Q: How does a nanobody grip a surface where acidic side chains sit right beside greasy ones? The target is an addiction module antidote protein of the HigA family, from Pseudomonadota.

Target: MMHNPPHPGELLRDEVIGALDLSVTEAASRLAMSRVALSRVLNGKAGISPDLAVRLEQAGASTARAWLAMQANYDLWCAMQHKQPPVRRLQDATDETGTADAYGHA

Starting nanobody: QVQLVESGGGLVQAGGSLRLSCAASGSDSRIGTYGWYRQAPGKQRDFLAVIYSAGRAYYADSVKGRFTISRDNAKNTAYLQMNSLKVEDTAVYYCAAKLSFFSEKEYWGQGTQVTVSS

Here is the predicted structure of the unmutated complex.
């Protein structure tokens, strides 16, 4: 749906932490995580984990479901930007089966 | 309470351009996020574009390269510049806004009709 969606950590950096004028150190303290771990998320080097999403909700920053949905959308977009190996339909409509495994990945 | 009023819709020939405006009022705070959506008869509401408070803009694949979202924070207004319009762009266009990125409350305008004739 969205073309080239933002990494949700970059939105957290710009639209939450930056908008509240918090340092990364202070934000990490309030989220009960190391500054290094938070910094990786804010720079797009790590995704928003379910645990972080729950902490963000408890800290008053949106809902855990919203953060995880943004992460899933970003990950899906990234996966769609590269060619996948050939896959077969899981519902076989032909008499010829068994040329590849059920998932189409090797 | 935030109120959004869309304007700039109308009838335009295919290949033409329109600029939609979304004026926000009734807020003590600056609007954090603006979005544009559209709904054609019998279809679900479709996402078109979003612009965040830091100024980053993102687009649906269907309109990238033809539509541009922008904002003027001094006027509490967002814009959607629509170029190279096609008959399939005919819809009611809606503005949406959130006071901040982490706000759950989303405000919606009543919509403005855009009709593209061949």
């Amino acid at each position: 749906m969205m073309h080239n969606p933002p990494h949700p950590g970059e939105l957290l950096r710009d639209e939450v932490i930056g908008a509240l004028d918090l340092s990364v150190t202070e934000a990490a303290s309030r989220l009960a995580m190391s500054r290094v771990a938070l910094s990786r998320v804010l720079n797009g080097k790590a995704g928003i984990s379910p645990d972080l999403a729950v902490r963000l909700e408890q800290a008053g920053a949106s809902t855990a479901r919203a953060w995880l949905a943004m992460q899933a959308n970003y990950d899906l977009w990234c996966a769609m930007q590269h060619k996948q190996p050939p896959v077969r339909r899981l519902q076989d409509a032909t008499d010829e089966t068994g040329t590849a495994d059920a998932y189409g990945h090797a | 309470q935030v109120q959004l009023v869309e304007s700039g819709g109308g009838l335009v020939q295919a290949g033409g351009s329109l600029r939609l405006s979304c004026a926000a009022s009734g807020s003590d705070s600056r609007i954090g996020t603006y979005g544009w959506y559209r709904q054609a008869p019998g279809k679900q509401r479709d996402f078109l574009a979003v612009i965040y408070s830091a100024g980053r803009a993102y687009y649906a694949d269907s309109v990238k390269g033809r539509f541009t979202i922008s904002r003027d924070n001094a006027k509490n207004t967002a814009y959607l510049q629509m170029n190279s319009l096609k008959v399939e762009d005919t819809a009611v266009y809606y503005c949406a806004a959130k006071l901040s990125f982490f706000s759950e409350k989303e405000y919606w305008g009543q919509g403005t009709q855009v009709t593209v004739s061949s």

A: It has to bury hydrophobic groups while leaving nearby carboxylates with water or polar partners. At the start, the binder's CDR2 faces the target's acidic E10, D14 and E15, CDR3 covers a hydrophobic patch including L11, V16, L20, W67 and M70, and framework residues meet the target's N-terminus. Numbering is sequential along each chain, with no antibody scheme. All structures and outcomes here are computed, not measured.

Q: Call the best design so far the template, and make each round's mutations on it. Is the variant with F102H, in CDR3, predicted to bind more weakly or more strongly?

A: Probably neither; the predictions are roughly equal. F102 rests on the target's V16, L20 and A61. Histidine keeps V16 and A61 and trades L20 for S62, so a more polar flat ring seems acceptable here. The template stays.

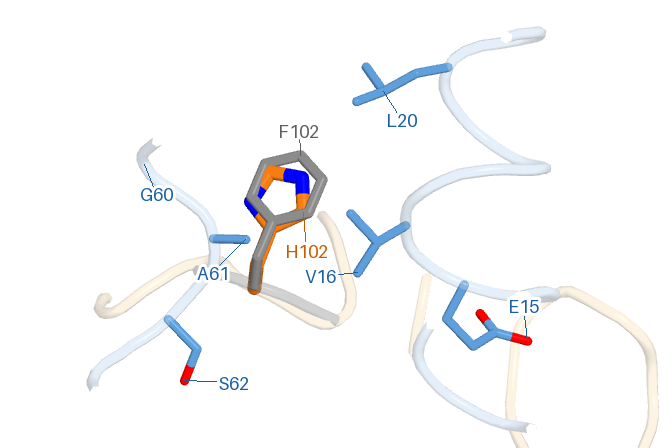
F102H near the target's V16, L20, A61 and S62, with the old side chain gray, the new one orange and target residues blue. Only one of the repeated predictions is pictured each time, with dashes for its possible hydrogen bonds; the text goes by what most predictions agree on, which may be fewer bonds.

Q: Estimate whether S53R, A54K and S100W together improve, impair or maintain binding.

A: They are predicted to improve it greatly, and this becomes the template. In CDR2, R53 gives up serine's side-chain hydrogen bond to the target's E15 but keeps the backbone one. K54 also keeps its backbone bond to E15, while lying against D14 and forming a salt bridge with it. In CDR3, S100 had no steady partner, whereas W100 covers the target's A19 and L20. Both charge pairing and hydrophobic burial could help, but the credit cannot be divided.

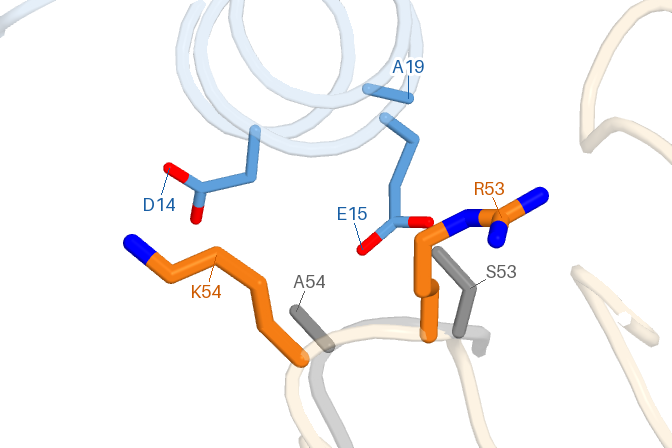
S53R and A54K beside the target's D14, E15 and A19.

Q: What does Y52D do to affinity?

A: It is predicted to reduce it sharply. Y52, in CDR2, lies against the target's L11 and E15. The variant has no reliable placement, but losing the ring and bringing a negative charge toward E15 are both plausible costs. It is dropped.

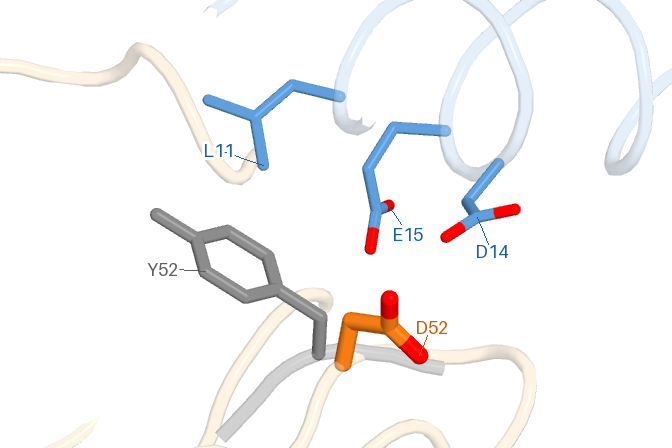
Y52D with the target's L11, D14 and E15.

Q: Would R56K be a step backward?

A: No, a predicted step forward, and the new template. In CDR2, R56 forms a salt bridge with the target's E10 but sits close to its positive R13. Lysine keeps the bridge without that close approach, which may ease repulsion, although the binder's K54 is near R13 in this model.

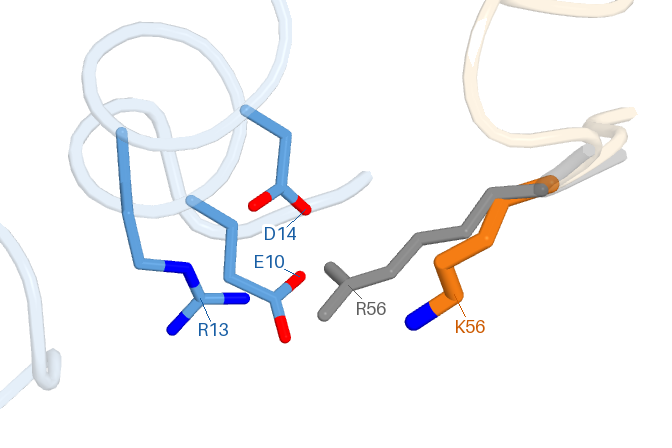
R56K among the target's E10, R13 and D14.

Q: How does F102L look for binding?

A: Poor; modelled binding deteriorates badly. F102 now touches the target's V16, L20, A61 and S62, and with leucine no dependable pose emerges. Since histidine was tolerated earlier, ring shape may matter more than greasiness. F102 stays.

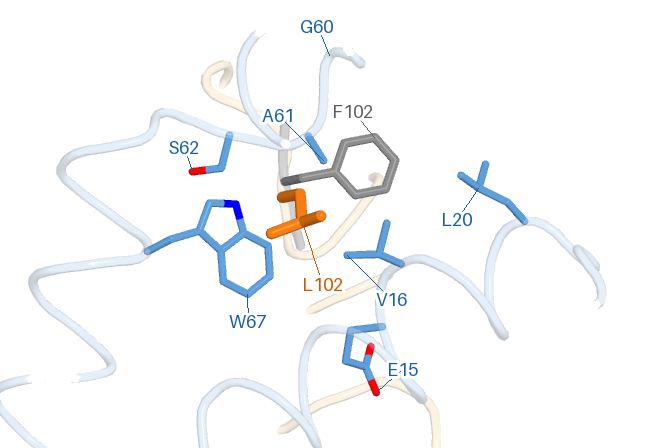
F102L laid onto the earlier design's pose, near the target's V16, L20, A61 and S62.

Q: Does F102T push affinity up or down?

A: Far down, by prediction, so it is set aside. The model cannot place this variant with confidence either. Small, branched threonine probably cannot span the surface from the target's V16 to S62 as a ring does.

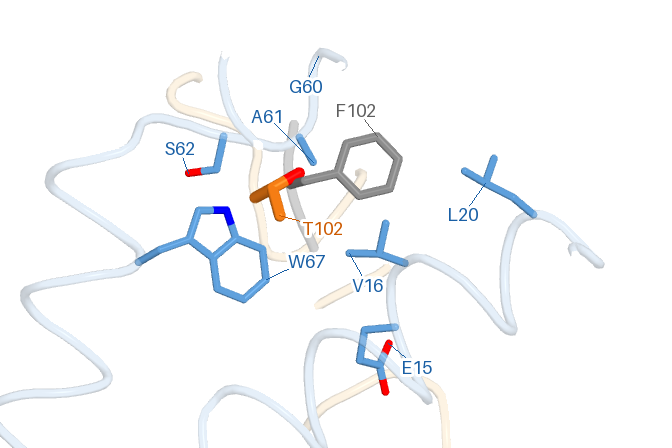
F102T with the target's V16, L20, A61 and S62.

Q: Is the K56L variant predicted to bind more weakly or more strongly than the template?

A: Much more weakly, the prediction says. Leucine touches the target's P6 but gives up the salt bridge to E10. The binder's K54 also moves clear of R13, evidently without compensating. This acidic stretch seems to prefer a positive residue at 56, and lysine is kept.

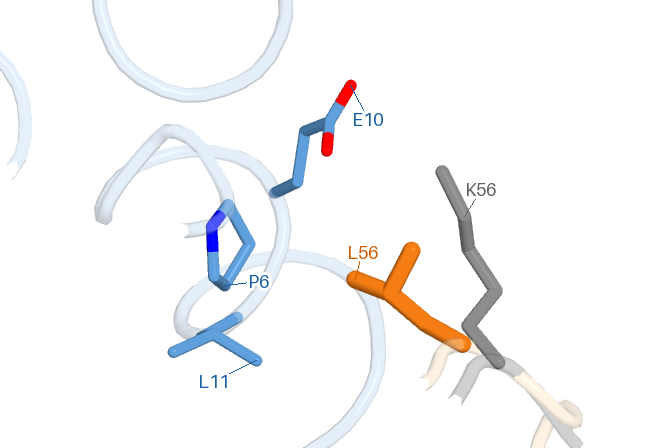
K56L beside the target's P6, E10 and L11.

Q: Does Y52R improve, impair or maintain binding?

A: It is expected to impair it severely. Arginine might seem a match for the target's E15, but tyrosine also covers L11, and the variant's position is left uncertain. With both charges faring badly, the site appears to favor an uncharged ring. Y52 remains.

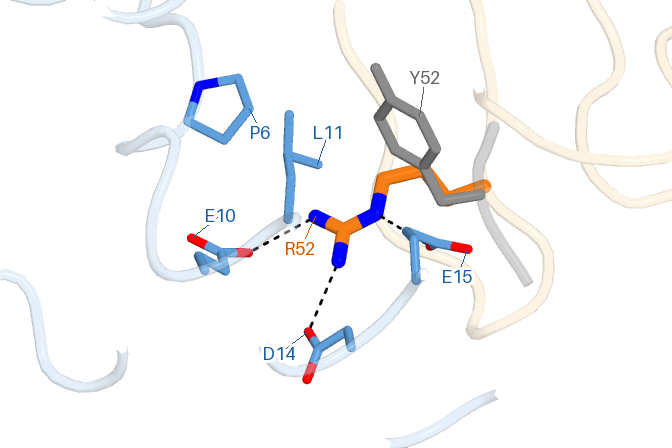
Y52R near the target's E10, L11, D14 and E15.

Q: What does Y59A do to affinity?

A: It reduces it, in the prediction, and is not kept. This CDR2 residue makes a backbone-to-backbone hydrogen bond with the target's H3, which alanine preserves. The changes come elsewhere: the binder's K54 loses its salt bridge to D14, along with its closeness to R13. Perhaps the ring helps hold the loop in position.

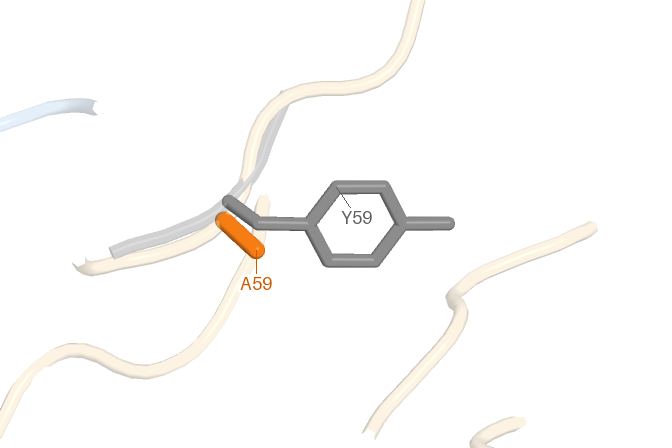
Y59A, with no target residue close enough to be drawn.

Q: Would Y59F be a step backward?

A: No, the prediction is more like standing still. The backbone bond to the target's H3 persists. Set beside alanine, this suggests that the ring is useful and its hydroxyl dispensable. The template keeps Y59.

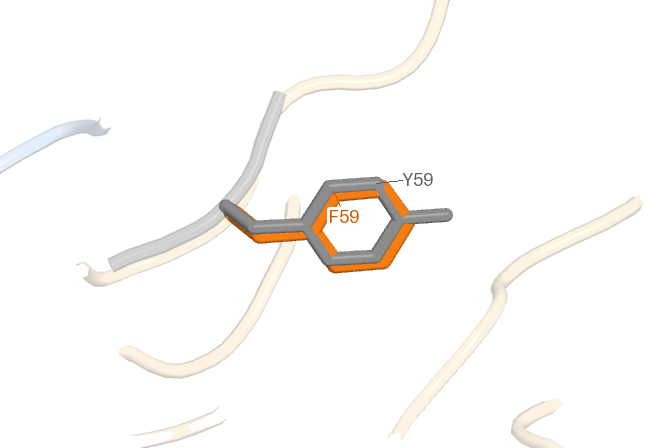
Y59F, with no target residue within drawing range.

Q: How do K54V, Y58F and F101M look together?

A: Poor; computed binding falls steeply, and none is carried forward. In the template, K54 pairs with the target's D14, Y58 in CDR2 rests on M2, P5 and P6, and F101 in CDR3 sits among L11, E15, V16, W67 and M70. The variant sheds a charge, a hydroxyl and a ring at once and has no trustworthy pose, so no single mutation can be blamed.

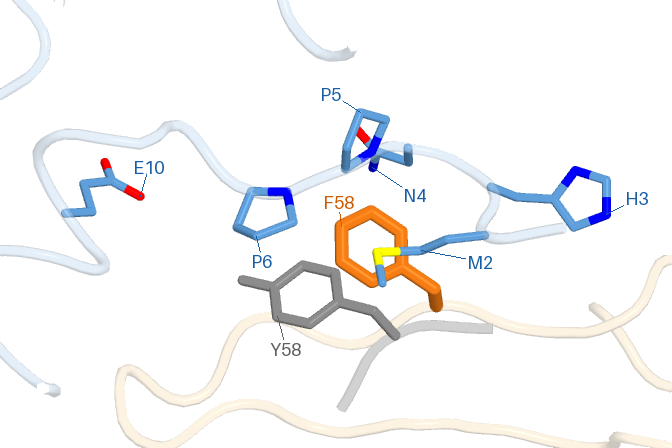
Y58F beside the target's M2, P5 and P6.

Q: Do Y52V, R53V and K56V together push affinity up or down?

A: Down, and by a lot, the prediction says. Valines replace the ring on the target's L11 and E15, the arginine whose backbone binds E15, and the lysine paired with E10. No convincing complex results. Short nonpolar side chains probably suit this acidic face badly, though their separate effects are unknown. The template is unchanged.

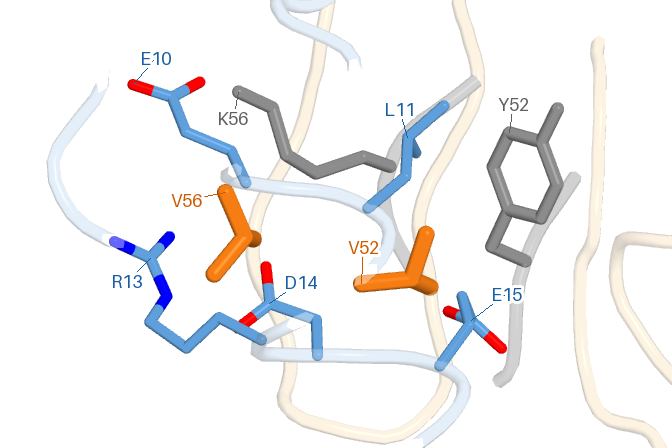
Y52V and K56V facing the target's E10, L11, D14 and E15.

Q: With R53I alone, is the nanobody predicted to bind more weakly or more strongly?

A: Far more weakly, as modelled, so R53 stays. Isoleucine keeps the backbone bond to the target's E15 and adds side-chain contact with it, while the binder's K54 is no longer close to R13. These contacts do not explain the loss. Arginine may offer a longer-range attraction to the acidic helix.

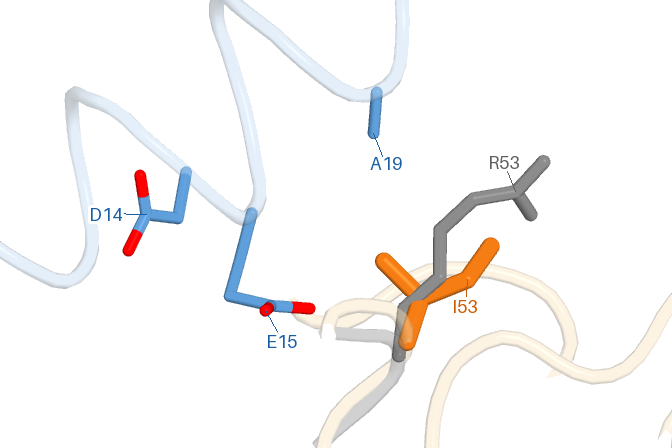
R53I near the target's D14, E15 and A19.

Q: Estimate whether F101L improves, impairs or maintains binding.

A: It is predicted to impair it heavily and is discarded. F101 is nestled among the target's L11, E15, V16, W67 and M70, and the leucine variant finds no well-defined pose. A smaller, nonplanar side chain presumably fills that space less well and loses the aromatic contact with W67.

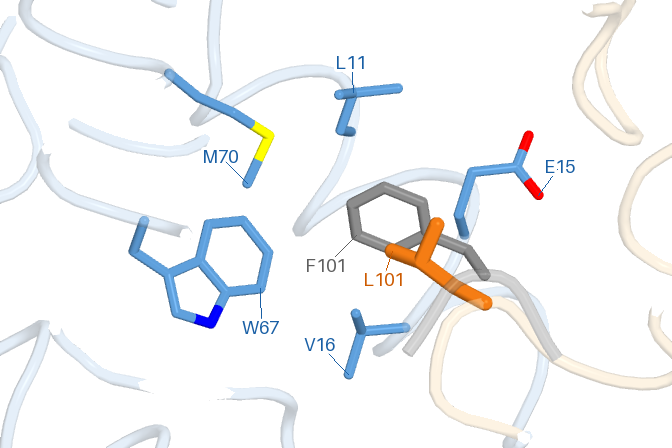
F101L among the target's L11, E15, V16, W67 and M70.

Q: What does Y58V do to affinity?

A: It is predicted to raise it, making this the template. Valine keeps tyrosine's contacts with the target's M2 and P6 but lets go of P5. The binder's K56 now leans on P6 and still touches E10, though without the salt bridge. The smaller residue may let the loop settle more comfortably, but the contacts alone do not account for the gain. That bridge, at least, appears not to be essential.

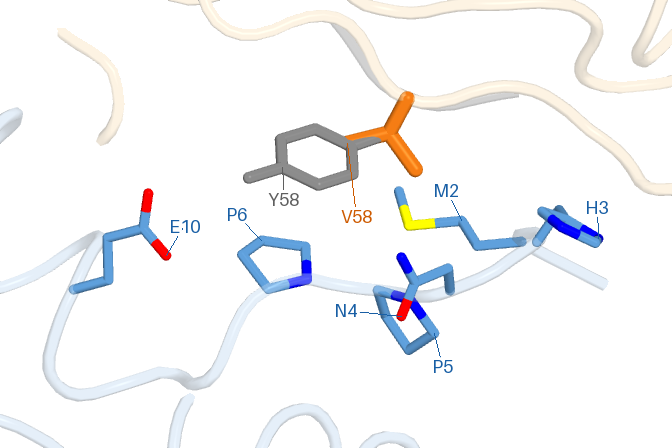
Y58V beside the target's M2, P5 and P6.

Q: Would F102L be a step backward on this template?

A: Yes, predicted binding worsens greatly. This time there is a pose, but a shifted one: leucine leaves the target's V16, L20 and A61, keeps S62, and meets A66, W67 and M70. The binder's Y52 gains P6, but K54 loses its bridge to D14, K56 loses E10 and W100 loses A19. The ring at 102 may help keep the whole interface aligned, and it is retained.

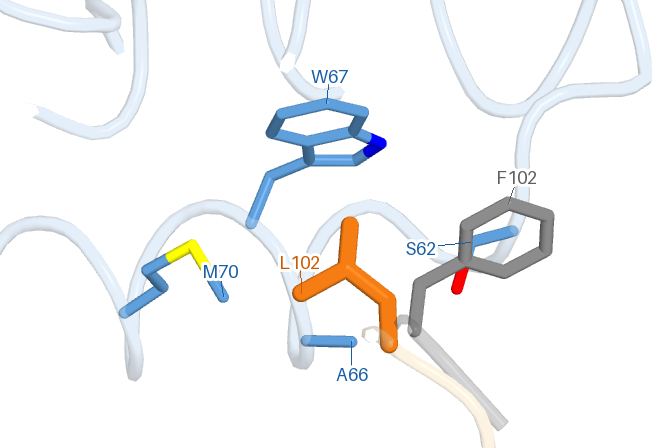
F102L with the old binder laid onto the new pose, near the target's S62, A66, W67 and M70.

Q: Which design comes out best overall?

A: The one carrying S53R, A54K, R56K, Y58V and S100W. It is predicted to bind far better than the start, with a confidently modelled interface.

Final nanobody: QVQLVESGGGLVQAGGSLRLSCAASGSDSRIGTYGWYRQAPGKQRDFLAVIYRKGKAVYADSVKGRFTISRDNAKNTAYLQMNSLKVEDTAVYYCAAKLWFFSEKEYWGQGTQVTVSS

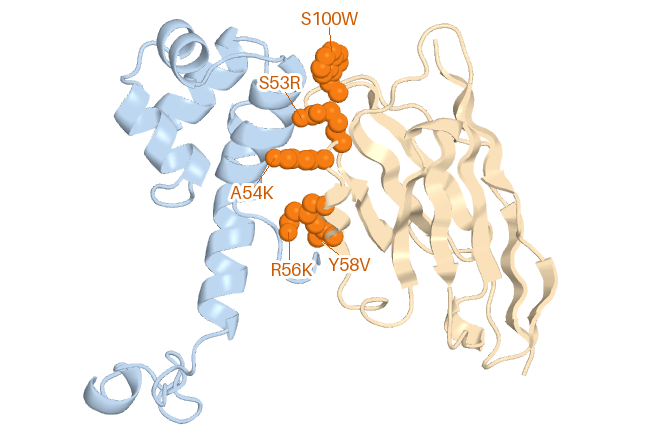
The whole final complex, with the target pale blue, the binder pale orange and side chains that differ from the start as orange spheres.

Q: What does this target want from a binder?

A: The predictions favor aromatic rings on its hydrophobic patch: the binder's F101 against L11, V16, W67 and M70, and a flat ring at 102 over V16 and A61. W100 extends that cover to A19 and L20, though it was never tested alone.

Along the acidic helix, they favor Y52 on the target's L11 and E15, followed by positive side chains: R53, K54 pairing with D14 (also untested alone), and lysine over arginine at 56. The backbones of 53 and 54 hold E15.

Near the target's N-terminus, they favor compact valine at 58 and a ring at 59, whose backbone binds H3. The framework's F47, D61 and K64 also touch that end but were never varied.

The changes to avoid, by these predictions, are a charge at 52, aliphatic replacements at 53 or 56, alanine at 59, leucine at 101, and leucine or threonine at 102.